Tuning a minibinder against papain fold toxin 1

The target is papain fold toxin 1, a glutamine deamidase from an Actinomycetes polymorphic toxin system: MPHVLGIAVSDDLLAAWSRWFAPPVQPFRVGGLSEELASALPPGHRSVASAEVRDTFHMYGGEWIWLDEPSYYRVDPRARRVLLDDRASFGRRRDLPDGIPASGARFPWWPSLLGRVGNGPVRAYVESGVAASRHREVPPAVWVPAAPVLPEAARLAGTFAAGSGPNCFGTVMAAAGVPGAESVWMFQDPFERWIAARTVPVAGPGRDAEPGVVLVWRDATGLAAHAAVTLGGGFALNKPSQSWSSPRLVWTVRETITAGRHPGFRLSRHLITGARTSRP

The starting binder has 67 residues: MKRKKNKADKSTVEFYIKQILMLESMLEEISTKEGSKNFSEEQKEEIRKSYKKFKKALKKFLKKLPK

Predicted structure:
């Protein structure tokens, strides 16, 4: 069984990711085309983008045409360059990782390519720039004391979600035992209500070696932008993004804090309490 | 100091813009019959509220920037 980011993945998942990264009909933003080039486009396909497709192609605003591979290559080469340059301005998902046999030119990932070369490019892309999970380095001496505070953390660590959407806030809440949180886009308001109800603020890093310190990165206005939770022993559970290929992984607390740094954001710390079961 | 603050301000604006664009994409999705089936009514309401919240946050943040 192959491993991605230190996590065992099935052949079925790798095949699903290949279809996700290289669907047979793909969207291209048309707003950068001159009227001449836009008028010469072939008829497009109609498609409704799922969250997975929107995430893969960064479909955030603008007007889009859907093309299959034959239709794409019938587009005027000048227009194809504009369509590909637009993808470059907001992401690199259309580029091939190093080591793929290609002409050296930029081009969309099509199923014909992955059919020829297999899933190695997908695995390399998912791992690019992301440290492997350390969940197998976490000993029982850490997991056992963590379980009363984070009853689901050991189960979630080293797993991929079923698709795009499940995010960092949901992962923290699910680890702490909130039913259903692992499978949803957890938005700021329900997350902050949970923080207010189940945690107390702590100052500084002095308790980072304890289980149940929720690390919250807040933007300049105080809105939560990301979250992770300490497991104890200097480890933390984190889902770096809502992407399907972003796992619930374990890094050290130091790695987690370094990875979460963003200009202008501030880190706050919130210790999970048992207050819901205690009444003086 | 000034250059570090300008870099952080640009980064924050970019973050808000990305969040707003992602939420607009979700709003478009829930407006269709096919996409609407993927979200509960509670999730749809959270999308709408989050959209308003981030737009307000961006507007407020832009007012605080030096000219």
């Amino acid at each position: 069984m192959p491993h991605v980011l230190g996590i065992a993945v099935s052949d079925d998942l790798l095949a699903a990711w290949s279809r996700w990264f290289a669907p047979p009909v793909q969207p291209f933003r048309v707003g950068g085309l001159s009227e001449e080039l836009a008028s010469a486009l072939p008829p497009g396909h109609r498609s409704v983008a799922s969250a997975e497709v929107r995430d893969t192609f960064h479909m955030y605003g603008g007007e889009w045409i859907w093309l299959d591979e034959p239709s794409y290559y019938r587009v005027d080469p000048r227009a194809r360059r504009v369509l590909l340059d637009d993808r470059a301005s907001f992401g690199r998902r259309r580029d091939l990782p190093d080591g793929i046999p290609a002409s050296g030119a930029r081009f969309p990932w099509w199923p014909s390519l992955l059919g020829r070369v297999g899933n190695g490019p997908v695995r390399a892309y998912v791992e690019s720039g992301v440290a492997a999970s350390r969940h197998r380095e976490v000993p029982p001496a850490v997991w056992v004391p963590a379980a009363p505070v984070l009853p689901e953390a050991a189960r979630l660590a080293g797993t991929f979600a079923a698709g795009s959407g499940p995010n960092c806030f949901g992962t923290v809440m699910a680890a702490a035992g909130v039913p259903g949180a692992e499978s949803v886009w957890m938005f700021q308001d329900p997350f902050e209500r949970w923080i207010a109800a189940r945690t107390v603020p702590v100052a500084g890093p002095g308790r980072d070696a304890e289980p149940g310190v929720v690390l919250v990165w807040r933007d300049a206005t105080g809105l939560a932008a990301h979250a992770a939770v300490t497991l104890g022993g200097g480890f933390a559970l984190n889902k770096p993004s809502q992407s399907w290929s972003s796992p619930r992984l374990v890094w050290t607390v130091r790695e987690t804090i370094t990875a979460g740094r963003h200009p202008g954001f501030r880190l706050s710390r919130h210790l999970i309490t048992g207050a819901r079961t205690s009444r003086p | 100091m000034k250059r570090k603050k300008n870099k952080a301000d640009k980064s924050t604006v970019e973050f808000y813009i990305k969040q707003i664009l992602m939420l607009e994409s979700m709003l478009e999705e829930i407006s269709t019959k096919e996409g609407s089936k993927n979200f509960s009514e509670e999730q749809k309401e959270e999308i709408r509220k989050s959209y308003k919240k981030f737009k307000k946050a961006l507007k407020k943040f832009l007012k605080k920037l030096p000219k």

The binder's first helix runs past the target's Pro263, Phe265, Asp219, Trp185, Tyr60 and Arg54. Its third helix meets the target's Phe187, Asp189, Arg193 and Leu223. All structures and outcomes here are computed, so experiments might show something different. Each round swaps binder residues in the parent sequence, meaning the best design so far.

Problem 1. The swaps are A8L and K53I. Ala8 rests on target Pro263, while Lys53 forms a salt bridge with target Asp189 and touches Leu223. Would I regret ordering this variant?

Solution. Probably; predicted binding gets worse. Leu8 additionally reaches target Gly264, and Ile53 keeps Leu223 but cannot pair with Asp189. The lost charge pair is a plausible cause, though the swaps are not separated.

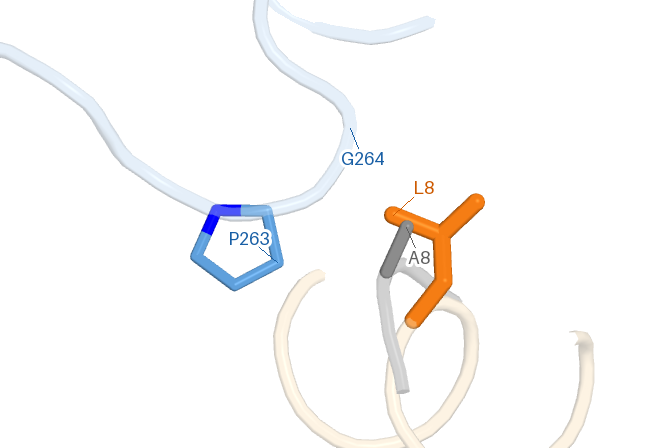
A8L beside target Pro263 and Gly264, with the old side chain gray, the new one orange and target residues blue. Here and below, any dashes link polar atoms that lie close in one sampled model; some don't hold up in repeat predictions, and the text doesn't count them.

Problem 2. The swaps are M22H and F54S. Met22 lies against target Tyr60 and Trp185, and the binder's Phe54 against target Gln188 and Leu223. How should this variant rank against the parent sequence?

Solution. Far below it in predicted binding. No reliable pose emerges, so the new contacts are unknown. Making two hydrophobic side chains polar may remove essential packing, but either swap could dominate.

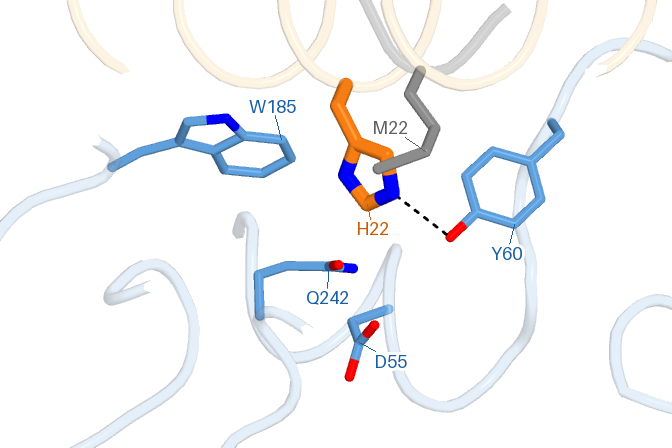
M22H with target Asp55, Tyr60, Trp185 and Gln242.

Problem 3. The swaps are S25Y and E46Q. Ser25 hydrogen-bonds to target Arg54. Glu46 touches target Phe187 and Pro190 and pairs with Arg193, but sits near the like-charged Asp189. Does the binder hold on any differently?

Solution. Yes, it is predicted to hold on better. Tyr25 spreads over target Ala51, Arg54 and Met59 and hydrogen-bonds to the Met59 backbone, while binder Glu29 bonds to the Ala51 backbone. Neutral Gln46 keeps its packing and sheds both the salt bridge and the repulsion. Either change could help, and both are carried forward.

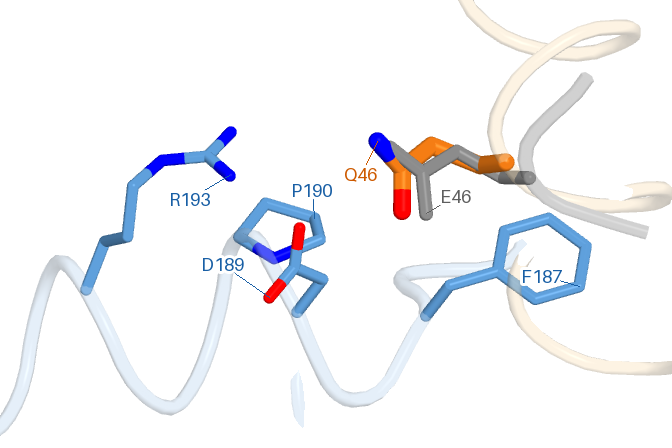
E46Q with target Phe187, Asp189, Pro190 and Arg193.

Problem 4. The swaps are A8P and T12I. Ala8 contacts target Pro263, and Thr12 only grazes Ala220 and Pro263. Does the pair strengthen binding?

Solution. No, modelled binding gets weaker. Ile12 meets target His262 and Pro263, but Pro8 has no lasting contact. The pose shifts, and binder Tyr16 loses its hydrogen bond to target Thr221. Proline may disturb the first helix, although isoleucine could also be responsible.

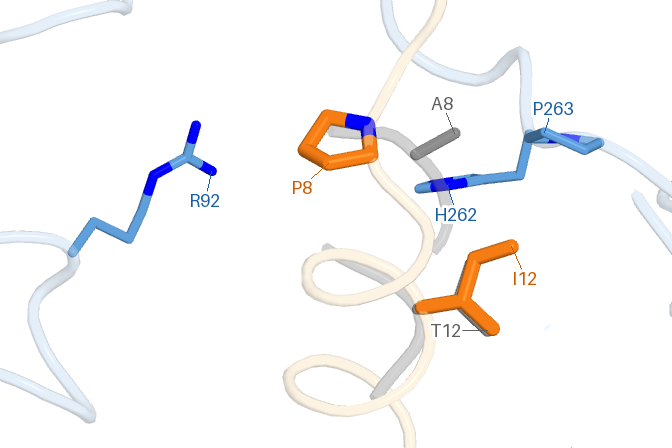
T12I and A8P with target Arg92, His262 and Pro263, the old binder overlaid on the new pose.

Problem 5. The swaps are K5M and T12N. Lys5, in a loop, makes no lasting target contact, and Thr12 brushes target Ala220 and Pro263. Would I regret ordering this variant?

Solution. No, predicted binding improves, and both swaps join the parent sequence. Met5 stays off the interface, while Asn12 hydrogen-bonds to the backbone of target Pro263. An amide suits an exposed loop backbone, making Asn12 the likelier contributor, though it is not tested alone.

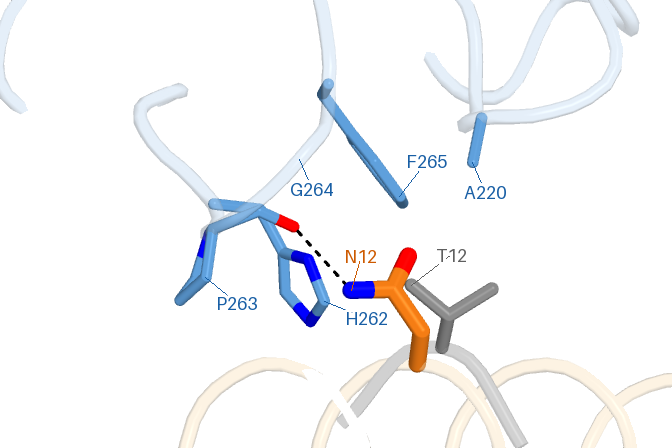
T12N with target Ala220, His262, Pro263, Gly264 and Phe265.

Problem 6. The swap is K33P. Lys33, in the second helix, has no persistent contact with the target. How should the variant rank?

Solution. About level with the parent sequence in predicted binding, so it is not adopted. Pro33 makes no lasting contact either, which probably explains the tolerance.

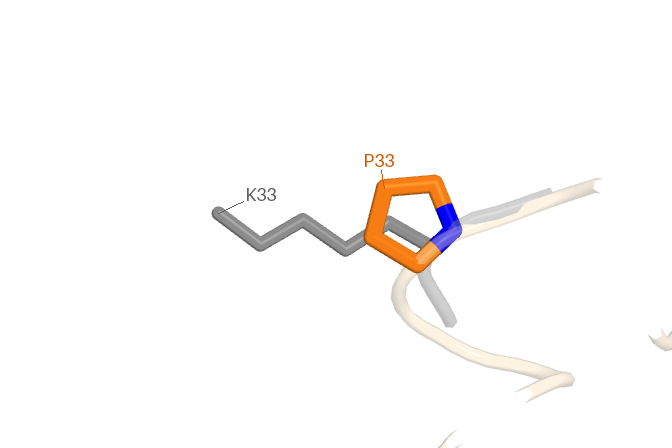
K33P, with no target residue near enough to draw.

Problem 7. The swap is P66V. Pro66 sits in the binder's tail without a regular target partner. Does the binder hold on any differently?

Solution. Not really; the modelled hold is much as before, and Pro66 stays. Val66 also finds no partner, so this position seems to contribute little.

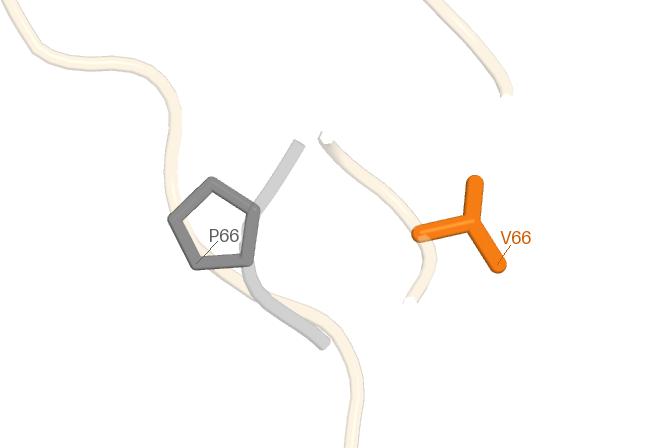
P66V, with the old binder overlaid on the new pose and no target residue near enough to draw.

Problem 8. The swap is Y25E. Tyr25 covers target Ala51, Arg54 and Met59 and bonds to the Met59 backbone. Does the swap strengthen binding?

Solution. No, predicted binding gets far weaker. Glu25 turns to target Ser50 and Ala51, bonding to the latter's backbone. Binder Glu28 loses its salt bridge to Arg54, and Glu29 its contacts with Ser50 and Ala51. A third acid here apparently displaces its neighbours without replacing the ring's broad packing.

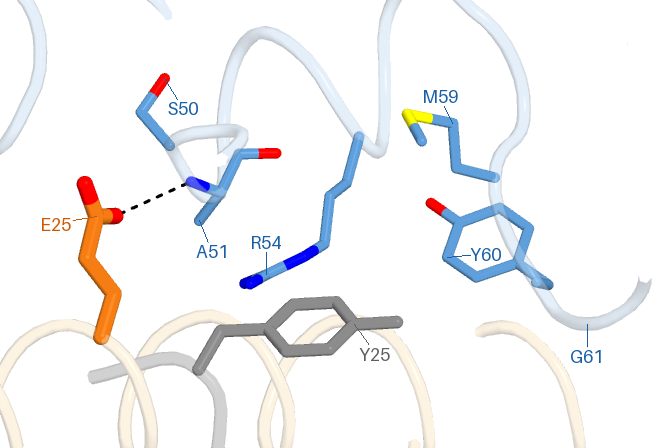
Y25E with target Ser50, Ala51, Arg54, Met59, Tyr60 and Gly61.

Problem 9. The swap is E28G. Glu28, in the first helix, forms a salt bridge with target Arg54. Would I regret ordering this variant?

Solution. Probably; computed binding gets much worse. Gly28 has no lasting contact, binder Tyr25 lets go of target Met59, and binder Met26 leaves Phe187. The salt bridge may organise this whole patch, and glycine may also loosen the helix.

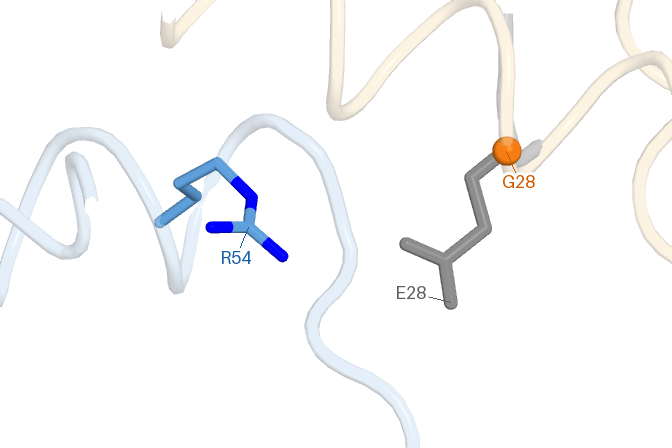
E28G with target Arg54.

Problem 10. The swap is Y16L. Tyr16 lies against target Asp219 and hydrogen-bonds to it. How should the variant rank?

Solution. Above the parent sequence in predicted binding, so Leu16 is kept. It only skims target Asp219, Thr221 and Leu223. However, binder Asn12 trades the Pro263 backbone for a hydrogen bond to Asp219, and binder Ser11 regains contact with Pro263. The smaller side chain seemingly lets its neighbours settle better.

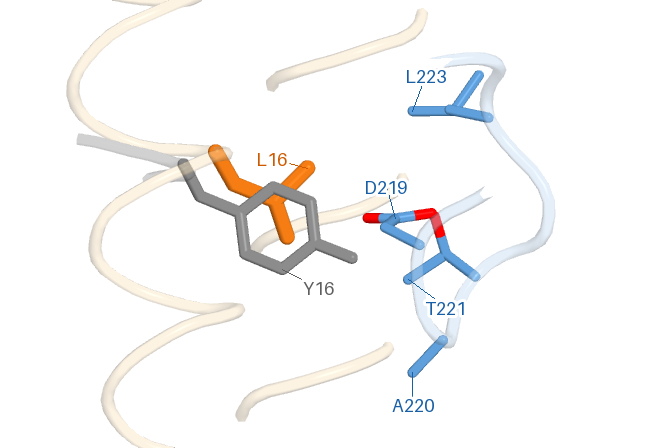
Y16L with target Asp219, Ala220, Thr221 and Leu223.

Problem 11. The swaps are E29Q and I47K. Glu29 touches target Ser50 and bonds to the Ala51 backbone, while Ile47 rests on target Phe187. Does the binder hold on any differently?

Solution. Yes, it is predicted to lose some hold. In a different pose, Gln29 lands on Phe187 and Lys47 pairs with target Asp189. The new salt bridge apparently cannot repay the rearrangement, for which either swap could be responsible.

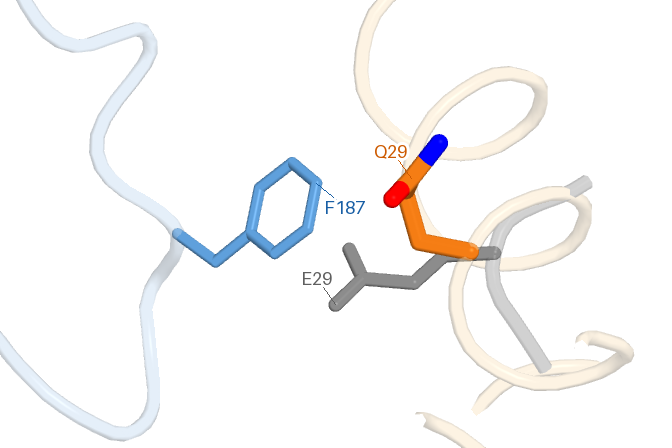
E29Q with target Phe187, the old binder overlaid on the new pose.

Problem 12. The swap is Q43M. Gln43, in the third helix, just brushes target Val184 and Phe187. Does the swap strengthen binding?

Solution. No, predicted binding stays about the same, and Gln43 remains. Met43 makes no lasting contact, so its extra hydrophobicity presumably goes unused.

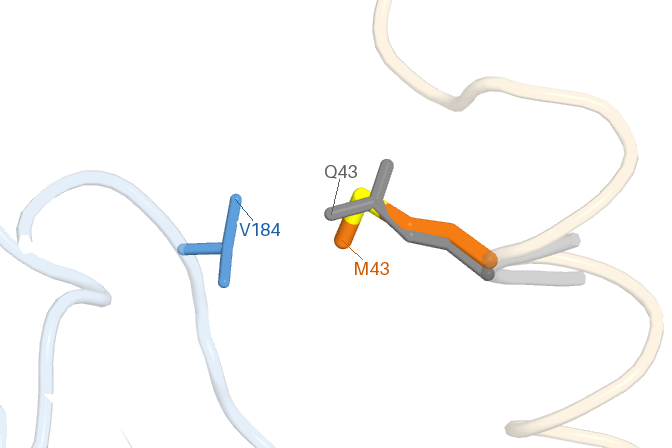
Q43M with target Val184.

Problem 13. The swaps are M22S and E29L. Met22 nestles against target Asp55, Tyr60 and Trp185, and Glu29 engages target Ser50 and Ala51. Would I regret ordering this variant?

Solution. Probably; modelled binding gets much worse. Ser22 hardly reaches Trp185, Leu29 loses contact, and the pose shifts, breaking binder Tyr25's bond to target Met59. As in round 2, the aromatic patch may need a long hydrophobic side chain, but neither round changes Met22 alone.

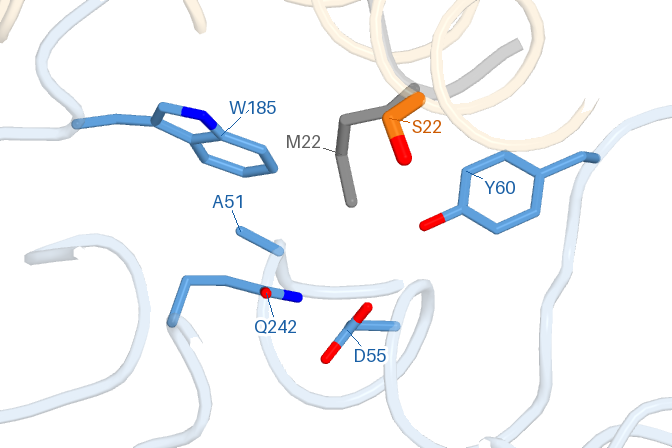
M22S with target Ala51, Asp55, Tyr60, Trp185 and Gln242.

Problem 14. The swap is K53S. Lys53 pairs with target Asp189 and leans on Leu223. How should the variant rank?

Solution. Far below the parent sequence in predicted binding. The binder takes another pose, with Ser53 hydrogen-bonding to target Asp219. Lysine probably fixes the third helix through both its charge and its long carbon chain. That fits round 1, where isoleucine keeps only the packing.

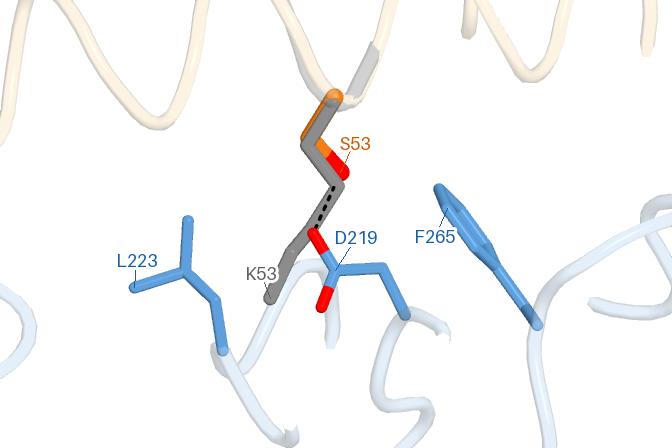
K53S with target Asp219, Leu223 and Phe265, the old binder overlaid on the new pose.

Problem 15. The swap is I47T. Ile47 sits against target Phe187. Does the binder hold on any differently?

Solution. Not really; the predicted hold is about the same, and Ile47 stays. Thr47 still touches Phe187, and binder Ser50 joins it, while binder Met26 leaves that ring and Met22 leaves target Tyr60. Threonine's similar branched shape may suffice here.

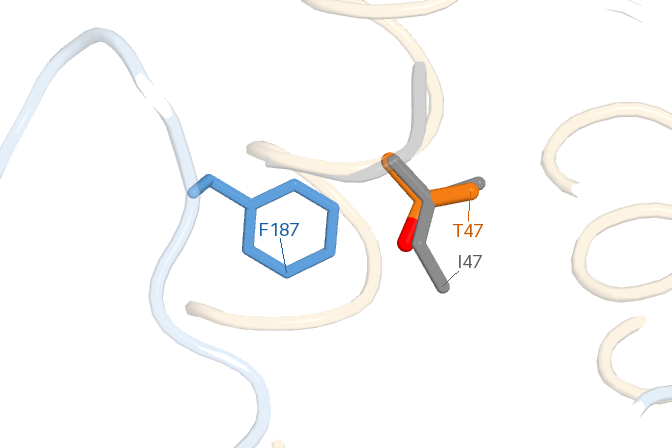
I47T with target Phe187.

Problem 16. The swaps are K7T and I47L. Lys7 grazes target Pro263, and Ile47 contacts target Phe187. Does the pair strengthen binding?

Solution. No, computed binding stays about the same, and neither is kept. Thr7 settles on Pro263, and Leu47 meets Phe187, as do binder Leu23 and Ser50. These added contacts bring no evident gain, and the contacts alone do not explain why.

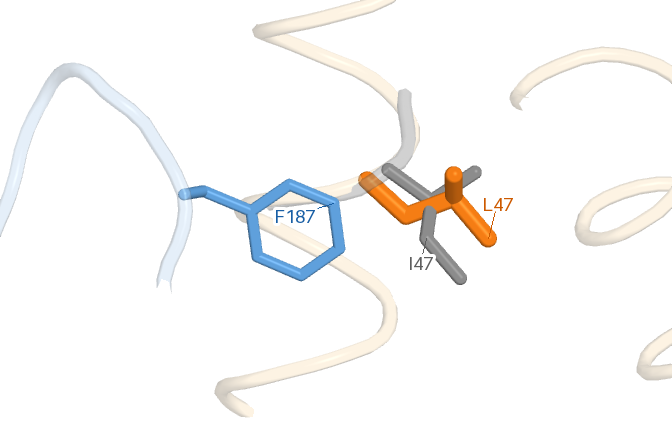
I47L with target Phe187.

Problem 17. The swap is F15L. Phe15 fits against target Asp219, Ala225 and Phe265. Would I regret ordering this variant?

Solution. Probably; predicted binding gets worse. Leu15 keeps Phe265 and reaches target His262 but leaves Asp219 and Ala225. Binder Asn12 also retreats from Asp219 to the Pro263 backbone. The flat ring likely fills this space better than leucine.

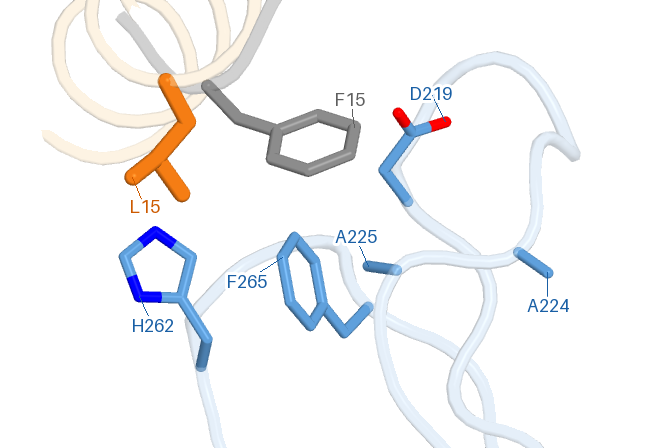
F15L with target Asp219, Ala224, Ala225, His262 and Phe265.

The best design is the one from round 10, carrying K5M, T12N, Y16L, S25Y and E46Q: MKRKMNKADKSNVEFLIKQILMLEYMLEEISTKEGSKNFSEEQKEQIRKSYKKFKKALKKFLKKLPK

Its predicted binding is far better than the starting binder's, and its interface is modelled with confidence.

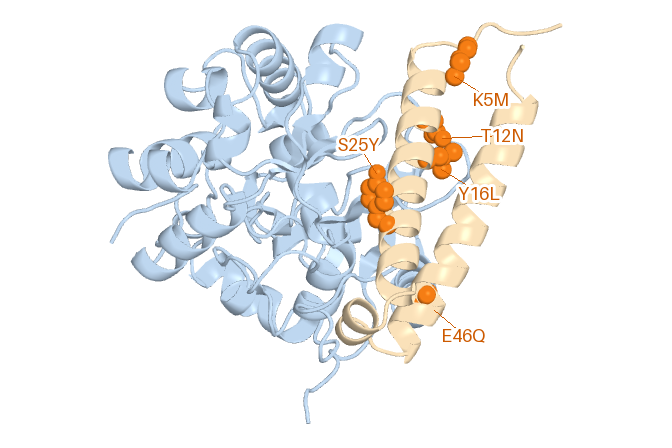
The final complex, with the target pale blue, the binder pale orange and side chains that differ from the start as orange spheres.

On the binder's first helix, the predictions favor an aromatic ring at 15 against target Ala225 and Phe265, tyrosine at 25 over Arg54 and Met59, and an acid at 28 to pair with Arg54. Leucine is preferred to tyrosine at 16, apparently leaving target Asp219 to an amide at 12. On the third helix, they favor lysine at 53 for target Asp189 and Leu223. Position 47, on target Phe187, accepts isoleucine, leucine or threonine.

Paired swaps give less certain support for keeping the binder's Ala8, Met22, Glu29, Gln46 and Phe54. The predictions argue against an acid at 25, glycine at 28 and an uncharged residue at 53, and more tentatively against polar side chains at 22 or 54, proline at 8 and lysine at 47. Swaps at 33, 43 and 66 make little predicted difference.